# Shaping an antibody against a 4Fe-4S dicluster protein

The target is a bacterial 4Fe-4S dicluster domain-containing protein: MKHIIVKPESCTGCRLCQLTCSAQNFRLNTHKSARVGIVPRFPEGYFEVHLCNQCGVCQSACLVEAILVDANGAYVIDDSKCIDCGACVDSCPQKAIFRSPASPHPYMCNLCGACVPNCAAQALSWEEER

The starting antibody Fv, with VH and VL each numbered sequentially, is: VH: QVQLQQSGAELVRPGTSVKISCKASGYTSDYYLIGWVKQRPGHGLEWIGDIYIENGKTNYNEKFKGKATLTADTSSSTAYMQLSSLTSEDSAVYFCATRRSRGEYWGQGTTLTVSS VL: DIQMTQSSSSFSVSLGDRTTITCKASEDIYNVVAWFQQKPGNAPRLLISGASRLQTGVPSRFSGSGSGKDYTLSITSLQTEDVATYYCQQHFGGRWTFGGGTKLEIK

Structure prediction before any mutation:
């Protein structure tokens, strides 16, 4: 399975990955509904890139077993089981589970890959298989 | 508005069994988790286990396996806890609880007294 | 099982003062921590979930913090209605454990 690699030292903060992700996944022209977070850090002058790394902590935090792994290896919240308690959001070590008006429940990266070709700084890339 | 109503206090003899109920009302969905908690003076709060009302799936604290049996009736939205082979150590207040998106709801508690 | 240890069984605190209650997990629990208030004769009341998320209807003088194994409940400007026993609780991996409780008293 391929995973998206994050090189946060390369990130310029342009947010094109967020715009692409929102358009791809929610048909919205906003960075605020994206499945990836870009957080500027002052005064250090760098950007944190918050993207799911498929560690599975969210699944262990879920009270109602609403978090499943799909065929691509992405962690997915089953909206029919989710009780919107926020345990997964609070537990994520990557701070990569998001809420927005685009969805009634939290969401994270689904490994669609739309963001990768749009990151000119190559802060996001596919993992090379050996 | 969610409410959990537990069955009344029980006074029972050692070696018998008791069944405590927890009826849920005010829910708009059948999928939710009911947890059970034991409280004795000097021992704090202990999780016994939980059950999904919709499908009866259970998860137990190993300490209470063989002591507690959790069941549910989906049509009445009622969870049950049976405690078997009762001893004085089982004398406690027992709570049921559930968490929803707008908070956590607890039953009023059921006092069990095991006395010879 | 993951153990939750509260460092003190009781505190005596003056009205209006700030107080903190600490809870230590035996292993990393990734903020899967709740804080409960319980008064005699009542069921526990959820104050804080996710280590720091304040529940609806809970006064803003309550706050939670921490990460990894170490978690804290803080009460600023203690009021008479805050006299209670406070429990931390974790549910990481679907197994709940509670701290032993900390009783707040007014001195």

All structures and binding outcomes here are predictions from modeled complexes, and none has been measured.

## VL Tyr30 and VH Tyr31

In the starting design, VL Tyr30 rests against target Val57 and Pro93. VL Arg53 forms a salt bridge with target Asp90 and a hydrogen bond to the backbone of target Cys85, while VL Gly93 shares a backbone hydrogen bond with target Ser60. What is the predicted binding outcome of VL Y30S+R53S+G93E?

A large reduction, and the candidate cannot be placed reliably on the target. Serine is probably too short to replace either the ring or the salt bridge, though the three mutations cannot be judged separately.

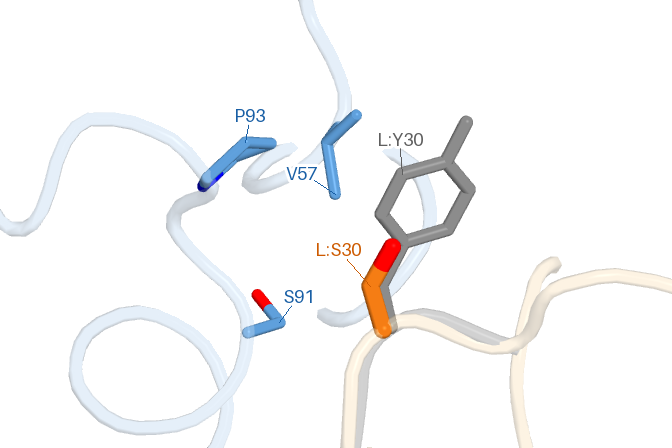
VL Y30S is overlaid on the earlier pose, with the old side chain gray, the new one orange, and target Val57, Ser91 and Pro93 blue. Throughout, dashed lines are the polar contacts of just the one model drawn; some don't hold up in repeat predictions, and the text doesn't count them.

VH Tyr31 has no steady partner, whereas VH Arg99 lies against target Leu63. What happens to binding when the antibody carries VH Y31E+R99P with VL Y30L, which replaces the ring beside target Val57 and Pro93?

Binding is predicted to deteriorate, and the pose is uncertain. Proline may distort the VH loop, or leucine may cover the nonpolar patch less well than a flat ring.

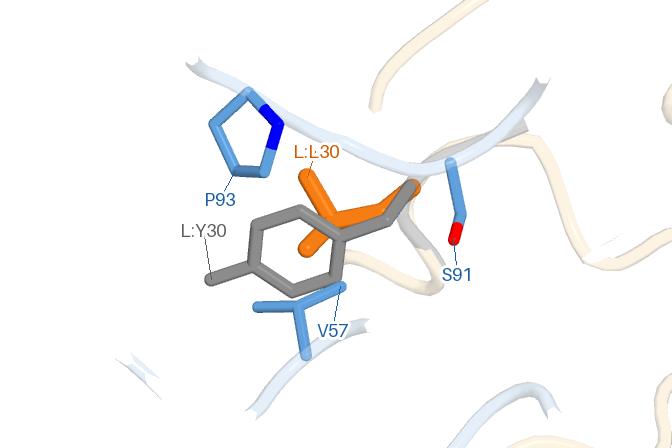
VL Y30L is shown with target Val57, Ser91 and Pro93.

VL Y30W on its own offers target Val57 and Pro93 a larger aromatic side chain. Does it help or hurt?

It hurts predicted binding and leaves no dependable pose. Aromatic character alone seems insufficient, so tyrosine's size or hydroxyl may matter.

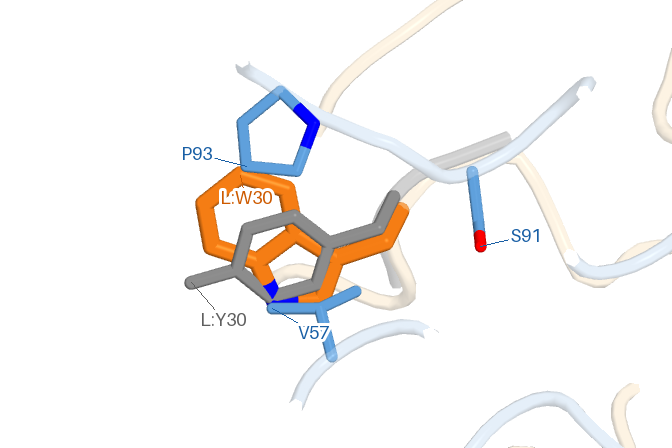
VL Y30W appears beside target Val57, Ser91 and Pro93.

VH Y31F removes just the hydroxyl from a tyrosine with no consistent target contact. Does it weaken binding?

Yes, in the prediction it does, and the complex becomes uncertain. The contacts do not explain this loss.

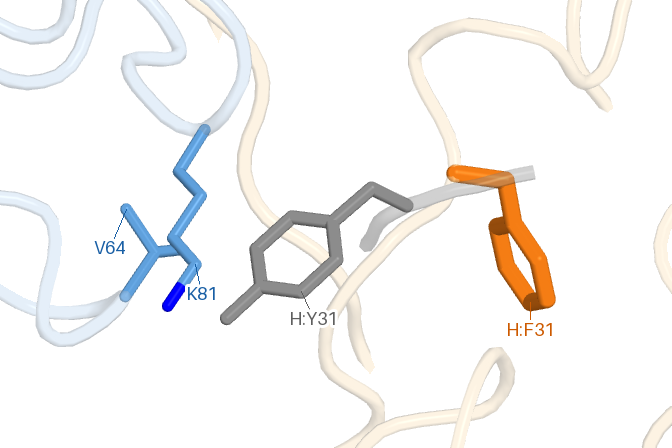
VH Y31F is superimposed on the earlier pose near target Val64 and Lys81.

## Around target Ser60 to Glu65

VH Lys57 forms a salt bridge with target Glu65, and VL Gly93 bonds to the backbone of target Ser60. Is it true that VH K57N with VL G93S would favor binding?

No, the pair is expected to disfavor it, and no reliable pose emerges. Neutral asparagine cannot keep the charge pairing, which is a plausible cause, although the serine may contribute.

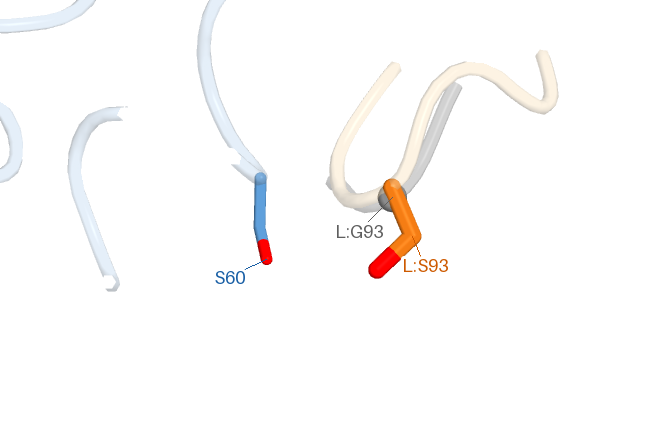
VL G93S is drawn with target Ser60.

VH R99Y replaces the arginine that lies against target Leu63. What is the predicted outcome?

An improvement, and this candidate becomes the working design. Tyrosine touches the same leucine, whose nonpolar side chain probably suits an uncharged ring better than a flexible, charged arginine.

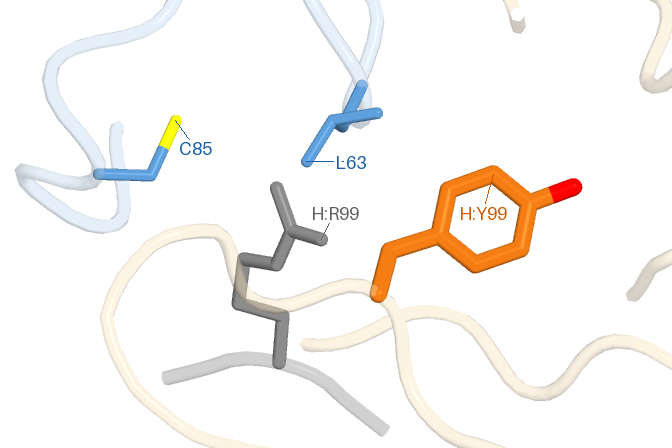
VH R99Y is shown with target Leu63 and Cys85.

VL Phe92 now contacts target Val57 and Ser60, next to the backbone bond made by VL Gly93. What happens to binding with VL F92W+G93N?

Predicted binding deteriorates sharply, without a trustworthy pose. Tryptophan may be too bulky here and disturb the neighboring bond, but its effect is not isolated from the asparagine's.

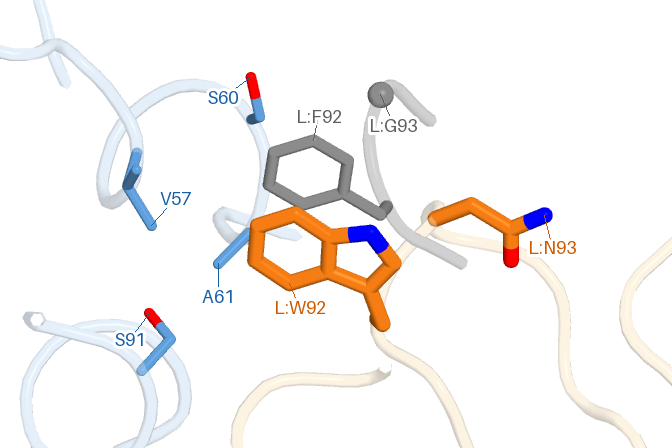
VL F92W+G93N appears with target Val57, Ser60, Ala61 and Ser91.

VH Tyr99 covers target Leu63, while VL Asn31 and Gly93 bond to the target backbone at Asp90 and Ser60, respectively. Does VH Y99D with VL N31F+G93I help or hurt?

It hurts badly in the model, which finds no convincing placement. Any of the three could contribute: aspartate brings charge to a nonpolar contact, phenylalanine lacks asparagine's hydrogen-bonding group, and branched isoleucine may strain its loop.

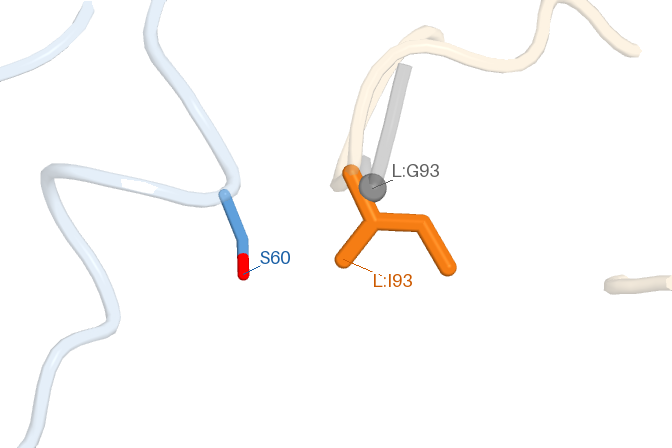
VL G93I is laid onto the earlier pose beside target Ser60.

In the working design, VH Tyr31 reaches target Lys81, VL Tyr30 meets target Val57 and Pro93, and VL Val32 touches target Ala61. Does VH Y31E with VL Y30I+V32I weaken binding?

Yes, the predicted loss is large and the pose unresolved. Every candidate replacing VL Tyr30 has fared worse, which suggests that its ring matters, though the other two mutations may share the blame.

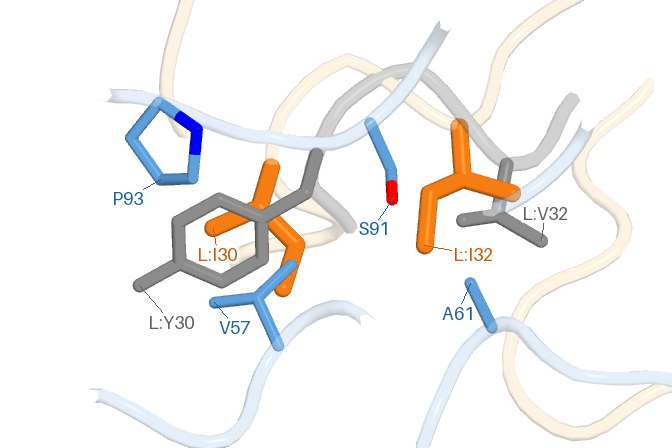
VL Y30I+V32I is shown with target Val57, Ala61, Ser91 and Pro93.

VL Gly94 only grazes target Ser60. Is it true that VL G94R would favor binding?

No, predicted binding is about the same, and the working design keeps glycine. The arginine contacts target Leu63 and Glu65 and hydrogen-bonds to that leucine's backbone. The cost of ordering a long side chain and stripping away its water may offset these gains.

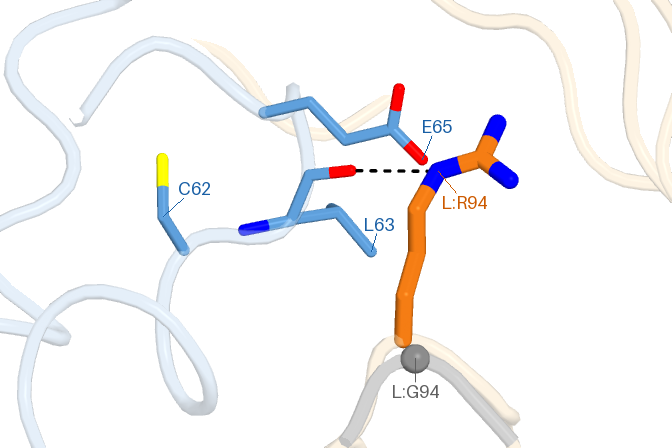
VL G94R is drawn with target Cys62, Leu63 and Glu65.

## The VH loops and their VL neighbors

VH Tyr31 leans on target Lys81, and VH Arg100 has no lasting contact. What is the predicted outcome of VH Y31L+R100Y?

An improvement, so both mutations enter the working design. VH Leu31 touches target Lys81 and Ile83, and VH Tyr100 brushes that isoleucine. VH Leu33 and Tyr52 also gain contact with it, and VH Tyr52 bonds to the backbone of target Lys81. Meanwhile, VL Asn31 loses its bond to target Asp90, and VL Val32 and His91 lose their links to target Ala61. Better burial of target Ile83 may outweigh those losses, but neither mutation can be credited alone.

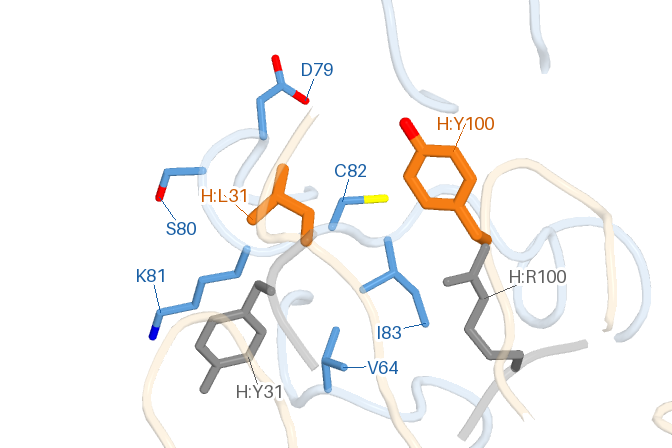
VH Y31L+R100Y appears with the target stretch from Asp79 to Ile83.

VH Lys57 still pairs with target Glu65. What happens to binding when the antibody carries VH K57W?

It is predicted to fall steeply, with no credible pose. Together with the earlier asparagine candidate, this single mutation suggests that the positive charge matters, although tryptophan's bulk may add to the damage.

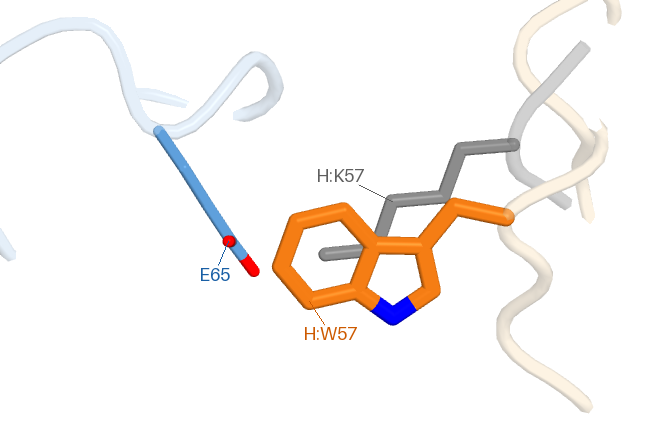
VH K57W is shown with target Glu65.

VH Leu31 sits against target Lys81 and Ile83, and VL Gly50 lies just within reach of target Asp90. Does VH L31P with VL G50Q help or hurt?

It hurts predicted binding greatly, and the placement is unreliable. Proline may bend the VH loop unfavorably, or glutamine may crowd a space where glycine fits.

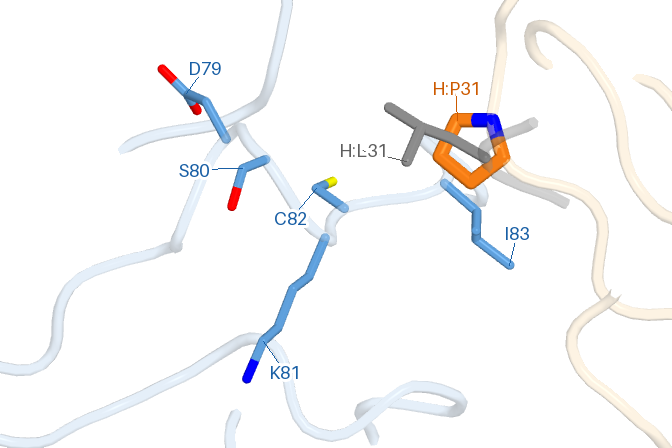
VH L31P is overlaid on the earlier pose beside target Asp79 to Ile83.

VH Ser101 and VL Gly93 make backbone-to-backbone hydrogen bonds with target Ile83 and Ser60, respectively. Does VH S101Q with VL G93N weaken binding?

No, modeled binding looks unaffected, and the working design stays as it is. VL Asn93 keeps its bond, so glycine is not essential there, which casts more suspicion on the earlier VL F92W. VH Gln101 only skims target Ile83 and Asp84. VH Leu33 also loses touch with target Ile83, and VL Val32 with target Ser91, at no evident net cost.

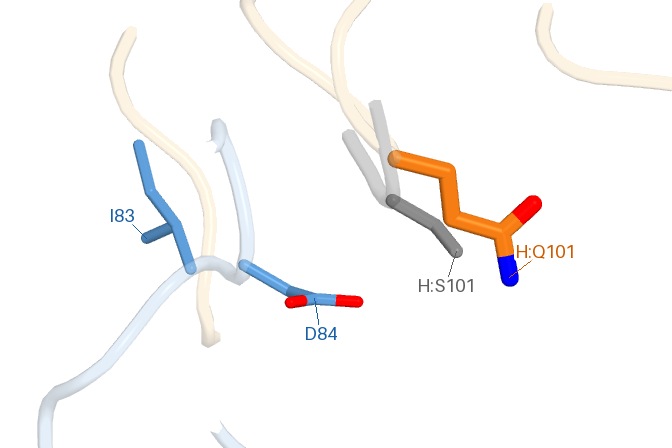
VH S101Q is drawn with target Ile83 and Asp84.

VH Glu54 lightly touches target Ser80, VH Ser101 bonds to target Ile83, and VL Gly94 now grazes target Leu63. Is it true that VH E54P+S101Q with VL G94R would favor binding?

Yes, predicted binding improves, and all three mutations are carried forward. VL Arg94 lies along target Cys62, Leu63 and Glu65, bonding to the leucine's backbone and forming a salt bridge with the glutamate. VH Gln101 keeps the backbone bond, and VH Pro54 has no steady partner. VH Tyr52 gains side-chain contact with target Lys81 as VH Leu31 loses it, while VH Leu33 and Tyr52 let go of target Ile83.

The new salt bridge is a tempting explanation, but VL G94R alone makes little difference in an earlier background. The gain may depend on the combination, perhaps with proline stiffening its loop.

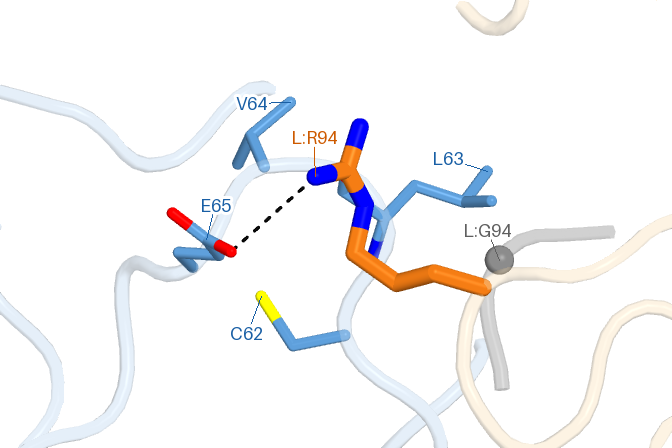
VL G94R appears with target Cys62, Leu63, Val64 and Glu65.

VH Tyr99 covers target Leu63, and VH Tyr100 brushes target Ile83. VH Arg102 shares a backbone bond with target Asp84 and rests against target Arg99 despite their like charges. What is the predicted outcome of VH Y99R+Y100H+R102G?

A reduction, so the working design stands. VH Arg99 contacts target Cys85 instead of Leu63, while VH His100 and Gly102 make only glancing contacts. The backbone bonds to target Ile83 and Asp84 both disappear, and contacts regained elsewhere, including VH Tyr52 with target Ile83, do not compensate. Losing the ring on the leucine and loosening the loop probably cost more than relieving the repulsion saves.

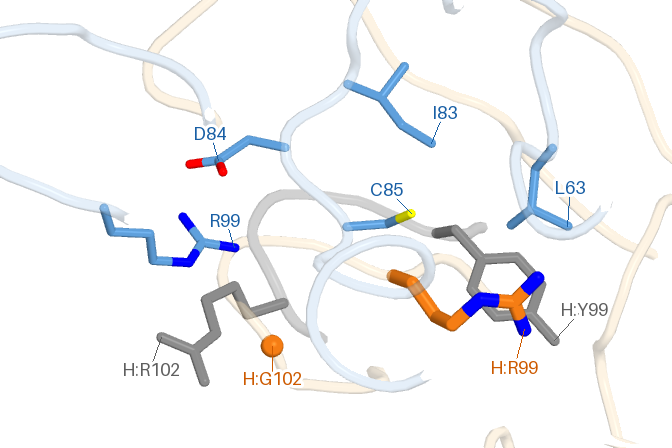
VH Y99R+R102G is shown with target Leu63, Ile83, Asp84, Cys85 and Arg99.

## The interface as a whole

The best design, predicted to bind far better than the start, carries VH Y31L+E54P+R99Y+R100Y+S101Q and VL G94R: VH: QVQLQQSGAELVRPGTSVKISCKASGYTSDLYLIGWVKQRPGHGLEWIGDIYIPNGKTNYNEKFKGKATLTADTSSSTAYMQLSSLTSEDSAVYFCATYYQRGEYWGQGTTLTVSS VL: DIQMTQSSSSFSVSLGDRTTITCKASEDIYNVVAWFQQKPGNAPRLLISGASRLQTGVPSRFSGSGSGKDYTLSITSLQTEDVATYYCQQHFGRRWTFGGGTKLEIK

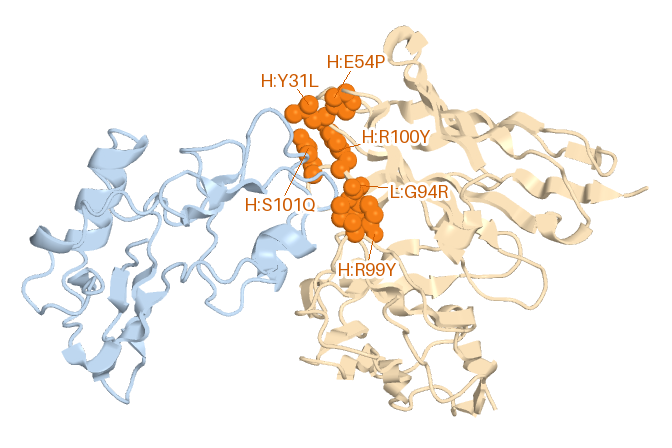
The final complex shows the target in pale blue and the antibody in pale orange, with mutated side chains as orange spheres.

The predictions favor nonpolar cover for target Leu63, most clearly from tyrosine at VH 99, and positive charge near target Glu65, supplied by VH Lys57 and, with less certain benefit, VL Arg94. Around target Val57, they favor keeping VL Tyr30 and Phe92. VL Arg53 retains its salt bridge with target Asp90, though its value is never tested alone.

Backbone hydrogen bonds also appear worth preserving: VL 93 with target Ser60, VH 101 with target Ile83, and VH 102 with target Asp84. VH Leu33 and Tyr52 add cover for target Val64. VH Leu31 and Tyr100 are favored as a pair, and VH Pro54 and Gln101 together with VL Arg94.

The predictions argue most directly against tryptophan at VL 30 or VH 57 and phenylalanine at VH 31. More tentatively, they discourage enlarging VL Phe92, putting proline or an acidic residue at VH 31 or 99, and trading the backbone bonds of VH 101 and 102 for relief from a charge clash.